# Mutations of an antibody Fv against a DHHA1 domain-containing protein

A glutamate, set among the largely nonpolar side chains of a helix, marks this site on the DHHA1 domain-containing protein from a Flavobacteriales bacterium. The binder is an antibody Fv, numbered sequentially along each chain. Every gain, loss or lack of effect described here, like every structure, is computed rather than measured.

Target sequence: MNYGLSVKGVRLAAFFMERPDRVKISMRSKGLLPVDRFLSAHFDGGGHANAAGGQSTAPLPEVVARFMELLPSFIAAHPE

Starting design: VH: EVQLQQSGTVLARPGTSVKMSCKASGYTSTDYIVHWVKQRPGQGLEWIGSIVPVFSIANYKQKFKGKAKLTAVTSASTAYMEVNSLTNEDSAVYYCTRLDIPPPLEYWGQGTLVTVSA VL: DIQMTQTTSSLSASLGDRVTIGCRASQDIKDLLNWYQQKPDGAVRLLIYYASNLHSGVPSRFSGSGSGTHFSLTISNLEQEDIGTYFCHQFKSYPLTFGSGTKLEIK

Predicted starting complex, target first:
């Protein structure tokens, strides 16, 4: 099961890819939003500021909800 | 400016169900999460669950699995919660809260009072 | 589950006072903590997000501090409109949980 998200106004895309033992997350952004810091903080991830990966062993529905819940506060704390 | 309008007070009999609504007006995003929160008279706030409408993904606190059902209609910017098999323990004010990805946009509805009595 | 503890259930203070409300998490939640105000009529609003960030439209006399397991909300120069109940809330992990609340009264 895969989900894709493209967020208007923030120039951000995220992809959630279900694997047998985890959920993989890929994020891309434009501008100054450091998606690598978001993924390293919350989803055992890393990469570059505008292109990063993460993962979680939680079920896919929880991973997606947690992502949607954590991201707004992160964006607010990292204004462009 | 986004505002959340919740449906009106419900007087219900034990054993019945109630379905309440939470509608956003004004500017709205399609990328958001809605939480539902219960508050019994004179008590604190208790999280019920969440729904991500764009994906129709719901998560529940364990005690509310099978008790509450969360749904949403994204095109109408409306989330719903149905609580079944009502008892006196379900008498409470129920809040919806919405967190949109373009922050800082967290909004709370005014609450829906549900009173369950014989 | 992460339990949030507010040991002070009610607090009475005078206009102009500086008030501090505490909150303790049962395990490390980093800075993933919000503070909410519930007015006497039941209306709820976000005050502080990520432990210390002031939400848009909230007066600067409100401030938050702490990380890990110990957090506080401070209201400087208390005003009549600050009457209400204050809740801390963790969003580190599901199930999301709130503190039991601290009711603030003005004398």
């Amino acid at each position: 099961m895969n989900y894709g998200l493209s967020v208007k106004g923030v120039r951000l895309a995220a992809f959630f890819m279900e694997r047998p033992d985890r959920v993989k997350i890929s994020m891309r952004s434009k501008g100054l939003l450091p998606v690598d810091r978001f993924l390293s903080a919350h989803f055992d991830g890393g990469g570059h500021a505008n292109a990063a990966g993460g993962q979680s062993t939680a079920p896919l529905p929880e991973v997606v909800a947690r992502f949607m819940e954590l991201l707004p506060s992160f964006i607010a704390a990292h204004p462009e | 400016e986004v505002q959340l309008q919740q449906s009106g007070t419900v007087l219900a009999r034990p054993g019945t169900s109630v379905k309440m609504s939470c509608k956003a007006s004004g500017y709205t995003s399609t990328d958001y999460i809605v939480h539902w929160v219960k508050q019994r008279p004179g008590q604190g706030l208790e999280w019920i669950g969440s729904i991500v409408p764009v994906f129709s993904i719901a998560n529940y606190k364990q005690k509310f699995k099978g008790k509450a059902k969360l749904t949403a209609v994204t095109s109408a910017s409306t989330a719903y919660m149905e609580v079944n098999s009502l008892t006196n323990e379900d008498s409470a004010v129920y809040y919806c809260t919405r967190l949109d990805i373009p922050p800082p946009l967290e909004y709370w509805g005014q609450g829906t009072l549900v009173t369950v009595s014989a | 589950d992460i339990q949030m503890t507010q040991t002070t259930s009610s607090l009475s203070a005078s206009l102009g006072d500086r008030v501090t409300i505490g909150c303790r998490a049962s395990q490390d939640i980093k800075d993933l903590l919000n503070w909410y105000q519930q007015k006497p009529d039941g209306a709820v609003r976000l005050l502080i997000y990520y432990a210390s960030n002031l939400h848009s439209g909230v007066p600067s006399r409100f401030s938050g501090s702490g990380s890990g397991t110990h957090f506080s909300l401070t209201i400087s120069n208390l005003e009549q409109e600050d009457i209400g109940t204050y809740f801390c809330h963790q969003f580190k992990s599901y199930p999301l949980t709130f503190g039991s609340g601290t009711k603030l009264e003005i004398k």

The glutamate, target E69, initially meets heavy-chain I33, H35 and L99 and light-chain Y94 and L96. The heavy chain also reaches target strand residues Y3, L5 and V7.

(1) The starting sequence is the first working design. Heavy-chain F55→I replaces a CDR-H2 ring lying against target Y3, L5 and V64, while light-chain Y94→S replaces one that touches target E62, A65 and R66 and hydrogen-bonds to E69. Predicted affinity decreases. Isoleucine retains only V64 and serine merely grazes R66, suggesting lost packing at either or both positions.

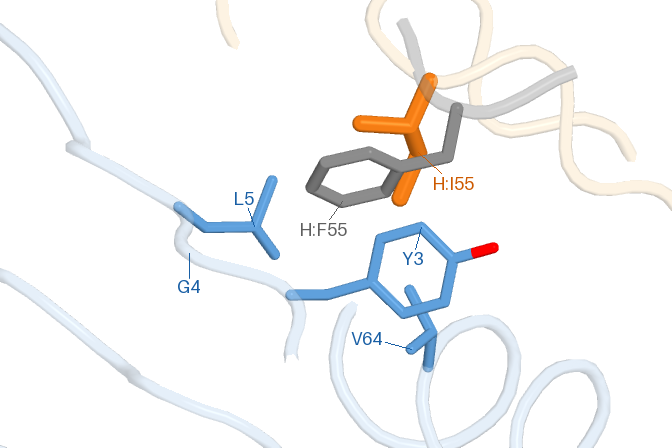
Heavy-chain F55→I, with the old side chain gray, the new one orange, and target Y3, G4, L5 and V64 blue. Each close-up shows one of several predicted models, with close polar atoms joined by dashes; the text follows the consensus of the predictions, so the two can differ.

(2) Heavy-chain Y32→W alters a residue that brushes target M68, and light-chain L96→D one resting on target E69. The calculation strongly disfavors the pair. Tryptophan remains peripheral. Aspartate forms a salt bridge with target R66 but lies near E69, where repulsion may outweigh that gain.

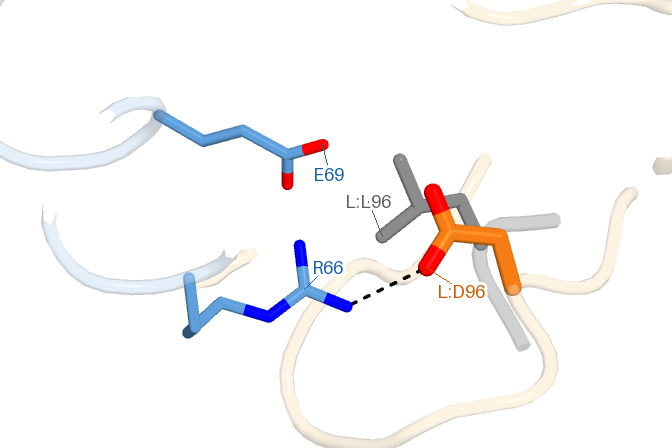
Light-chain L96→D beside target R66 and E69.

(3) Heavy-chain V52→F and L99→I change residues contacting target A65 and M68, and E69 and P72, respectively. Predicted affinity falls sharply. The complex cannot be modelled reliably, so contacts offer no explanation.

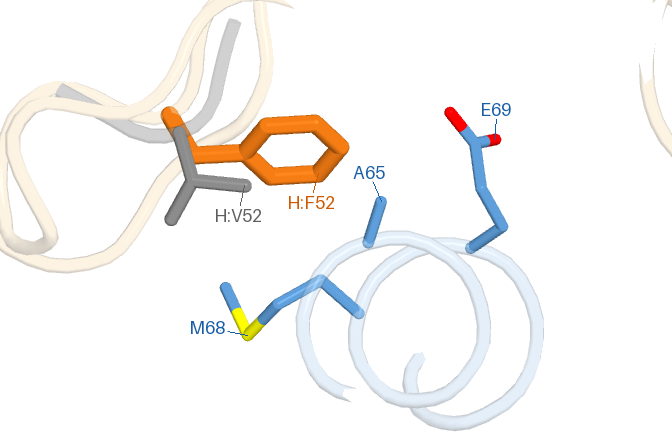
Heavy-chain V52→F with target A65, M68 and E69.

(4) Heavy-chain P102→E replaces a CDR-H3 proline that has no stable target contact. Predicted affinity increases, and this becomes the working design. Glutamate lies against target G9 and hydrogen-bonds to its backbone, while heavy-chain H35 gains a hydrogen bond to target E69. The loop probably benefits from a new polar anchor.

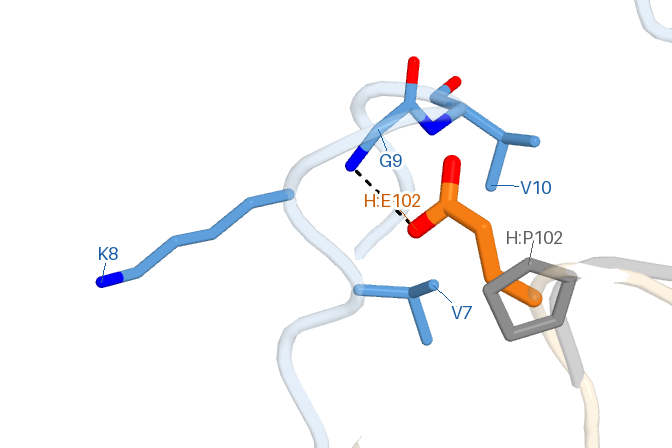
Heavy-chain P102→E with target V7, K8, G9 and V10.

(5) Heavy-chain N59→K removes an amide hydrogen-bonded to the backbone of target P61 and E62. The mutation is heavily disfavored by the calculation. Lysine forms a salt bridge with E62, apparently a poor exchange for the shorter residue's close fit.

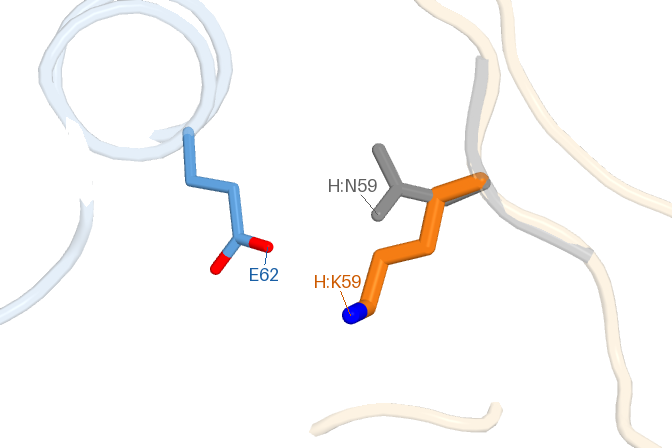
Heavy-chain N59→K near target E62, with the old binder superimposed on the new pose.

(6) Heavy-chain S50→K and L99→M replace a serine skimming target A65 and the leucine against target E69 and P72. A large decrease in predicted affinity follows. No dependable binding geometry emerges, leaving the cause unresolved.

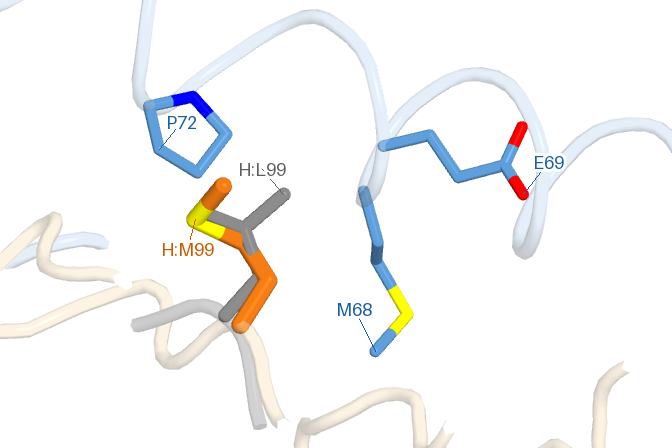
Heavy-chain L99→M with target M68, E69 and P72.

(7) Heavy-chain I33→L changes a contact with target A65, M68 and E69, and heavy-chain S50→A removes the hydroxyl near A65. The calculation disfavors this design. Leucine loses A65, alanine makes no lasting contact, and light-chain Y94 releases target E69. The fit around the helix appears to loosen.

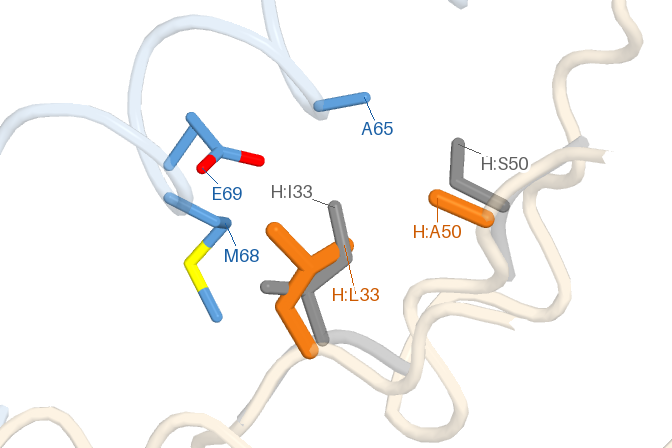
Heavy-chain I33→L and S50→A with target A65, M68 and E69.

(8) Heavy-chain F55→D replaces the ring now touching target Y3, G4 and V64. Predicted affinity drops steeply. Aspartate contacts and hydrogen-bonds to Y3 but loses the others; a small charged group probably suits this nonpolar patch poorly.

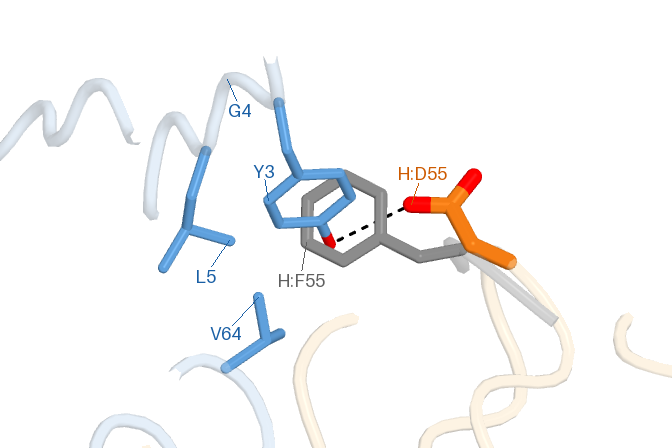
Heavy-chain F55→D with target Y3, G4, L5 and V64.

(9) Heavy-chain I101→T shortens a CDR-H3 residue lying on target V7, M68, L71 and P72, and light-chain L32→F enlarges one against target H42 and L70. Together they decrease predicted affinity. Phenylalanine keeps both partners, whereas threonine retains only V7 and L71, making reduced hydrophobic contact a plausible cause.

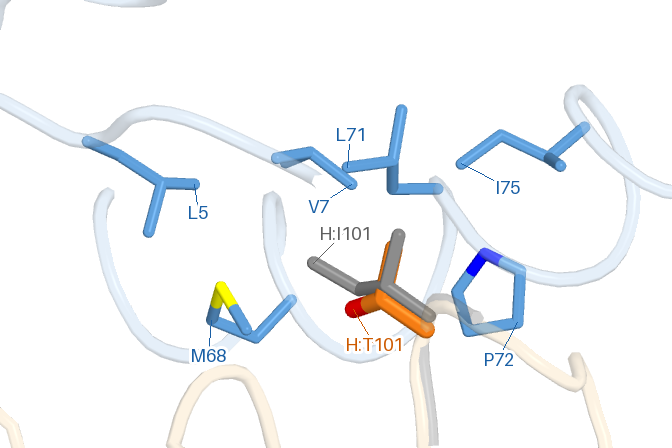
Heavy-chain I101→T with target V7, M68, L71 and P72.

(10) Light-chain Y50→H and Y94→F replace two tyrosines. The first hydrogen-bonds to target H42 and touches S73; the second spans target E62, A65 and R66 and hydrogen-bonds to E69. The calculation favors the pair, and both enter the working design. Histidine hydrogen-bonds to S73, and phenylalanine keeps all its partners except E69. Heavy-chain F55 and I57 also reach target F16 and L60, respectively. Better packing may contribute, though neither mutation can be credited alone.

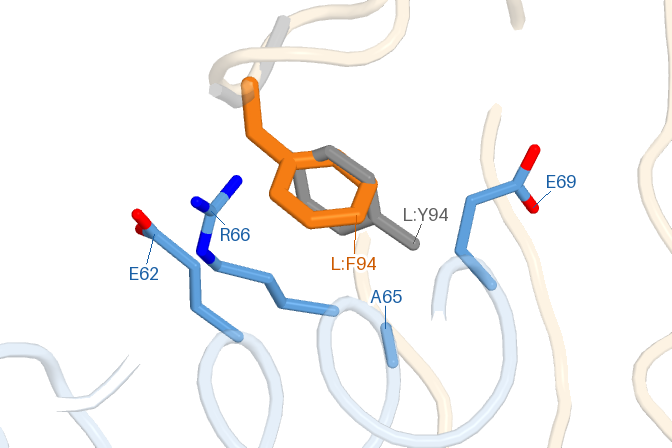
Light-chain Y94→F with target E62, A65, R66 and E69.

(11) Heavy-chain V54→F enlarges a residue scarcely reaching target L5, while light-chain L32→I reshapes the contact with target H42 and L70. Predicted affinity decreases. The ring settles on L5 and isoleucine keeps both partners, but the contacts with target F16 and L60 disappear, perhaps because CDR-H2 shifts.

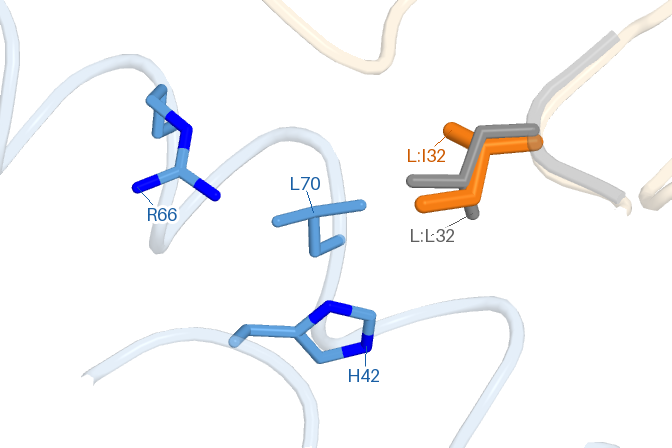
Light-chain L32→I with target H42, R66 and L70.

(12) Heavy-chain D31→Q and I101→Y replace residues touching, respectively, target L5 and the cluster of V7, M68 and L71. This design is strongly disfavored by the calculation. Glutamine adds a hydrogen bond to the target S6 backbone and tyrosine adds target P72 and I75, yet heavy-chain F55 loses target F16. The extra bulk may disturb neighboring packing.

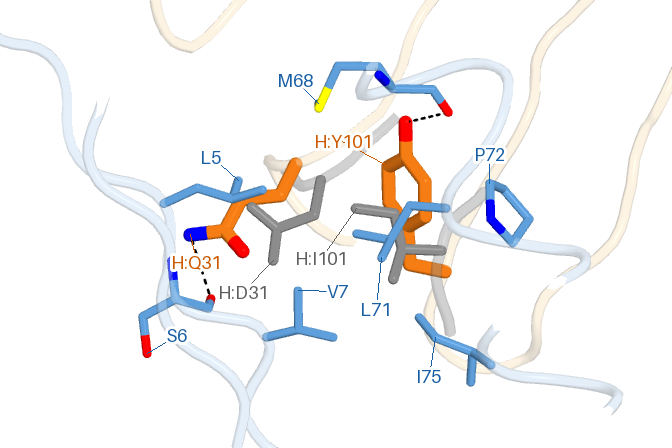
Heavy-chain I101→Y and D31→Q with target L5, S6, V7, M68 and L71.

(13) Heavy-chain F55→Y adds a hydroxyl to the ring nestled among target Y3, G4, L5, F16 and V64. Predicted affinity decreases greatly. Tyrosine hydrogen-bonds to the G4 and L5 backbone but packs against only Y3 and V64. Burying the hydroxyl probably costs more than those bonds return.

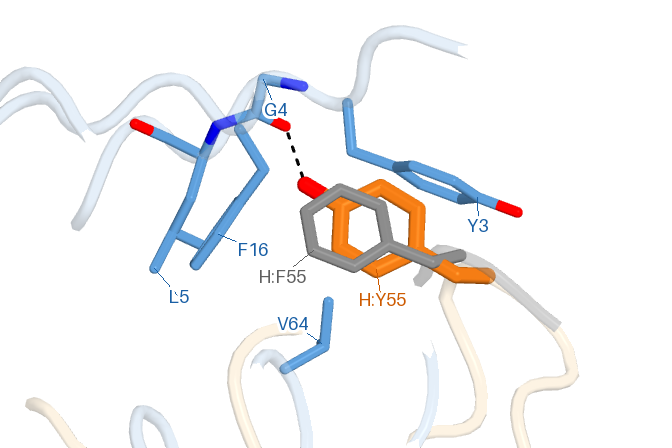
Heavy-chain F55→Y with target Y3, G4, L5, F16 and V64.

(14) Heavy-chain I33→F and N59→Y alter residues against target A65 and M68, and P61, E62 and A65, respectively. The calculation disfavors them by a wide margin. Both rings keep those partners, with phenylalanine adding target E69 and tyrosine a hydrogen bond to E62. Crowding is possible, but the contacts do not clearly explain the result.

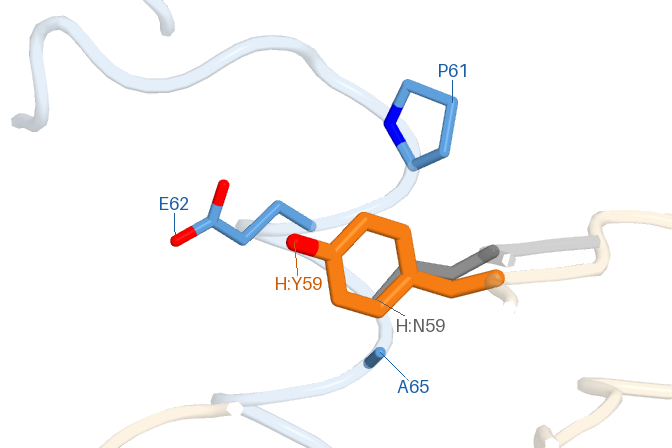
Heavy-chain N59→Y with target P61, E62 and A65.

(15) Heavy-chain I101→F alone replaces the side chain against target V7, M68 and L71. Predicted affinity falls markedly. The ring adds target P72, while CDR-H2 loses contacts with target F16, L60 and P61. As in design 12, an aromatic residue here may be too large for the neighboring loop to stay seated.

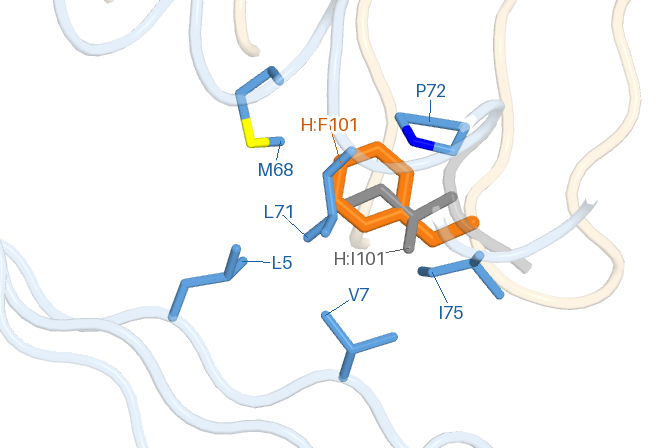
Heavy-chain I101→F with target V7, M68, L71 and P72.

(16) Heavy-chain D31→N neutralizes a residue on target L5, and light-chain L96→R replaces a leucine now without steady contact. Predicted affinity increases, and the working design takes both. Asparagine keeps L5 and hydrogen-bonds to the target S6 backbone; arginine forms a salt bridge with target E69. Charge complementarity would fit both this result and design 2, although neither isolates it.

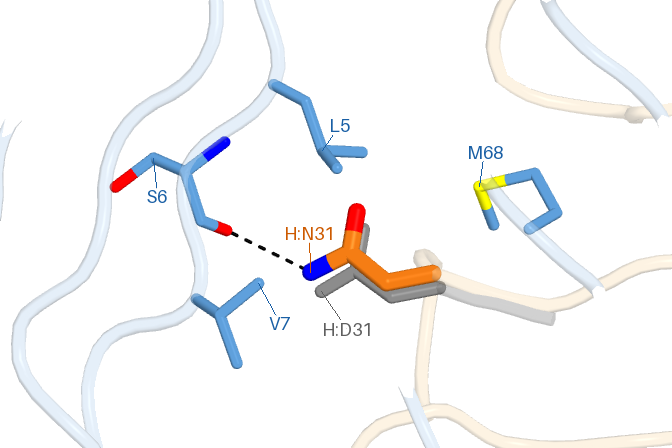
Heavy-chain D31→N with target L5, S6, V7 and M68.

(17) Heavy-chain N31→P and L99→Y replace the amide engaging target L5 and S6 and the leucine on target E69 and P72. The pair is disfavored by the calculation. Proline touches target L5 and V7 but gives up the S6 hydrogen bond, while tyrosine keeps the leucine's partners. Either the lost bond or the added bulk could be responsible.

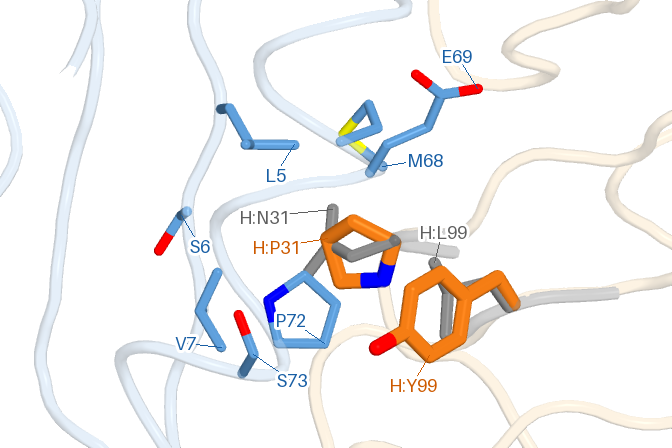
Heavy-chain N31→P and L99→Y with target L5, S6, V7, E69 and P72.

Design 16 is the best overall, with a confidently modelled interface and predicted affinity far above that of the start. It carries heavy-chain D31→N and P102→E and light-chain Y50→H, Y94→F and L96→R.

Final design: VH: EVQLQQSGTVLARPGTSVKMSCKASGYTSTNYIVHWVKQRPGQGLEWIGSIVPVFSIANYKQKFKGKAKLTAVTSASTAYMEVNSLTNEDSAVYYCTRLDIEPPLEYWGQGTLVTVSA VL: DIQMTQTTSSLSASLGDRVTIGCRASQDIKDLLNWYQQKPDGAVRLLIYHASNLHSGVPSRFSGSGSGTHFSLTISNLEQEDIGTYFCHQFKSFPRTFGSGTKLEIK

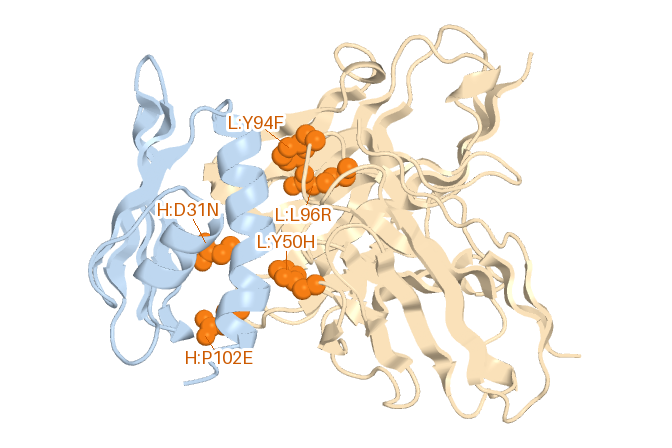
The final complex, with the target pale blue, the binder pale orange and side chains that differ from the start as orange spheres.

The predictions favor a closely fitted hydrophobic core between the target's strand and helix: phenylalanine at heavy-chain 55 against target Y3, L5, F16 and V64, and isoleucine at heavy-chain 101 against target V7, M68 and L71. Aliphatic heavy-chain I33, V52 and L99 cover the helix, although their replacements are tested only in pairs.

Around this core, the calculation favors glutamate at heavy-chain 102, facing the target G9 and V10 backbone, and a compact asparagine at heavy-chain 59. Light-chain H50 at target S73 is favored together with light-chain F94 along the helix, as is heavy-chain N31 at target S6 together with light-chain R96 opposite target E69.

The predictions argue against smaller or polar residues at heavy-chain 55, aromatic rings at heavy-chain 101 and, less certainly, negative charge beside target E69. An added hydrogen bond or salt bridge tends to be disfavored when it comes at the expense of the core's fit.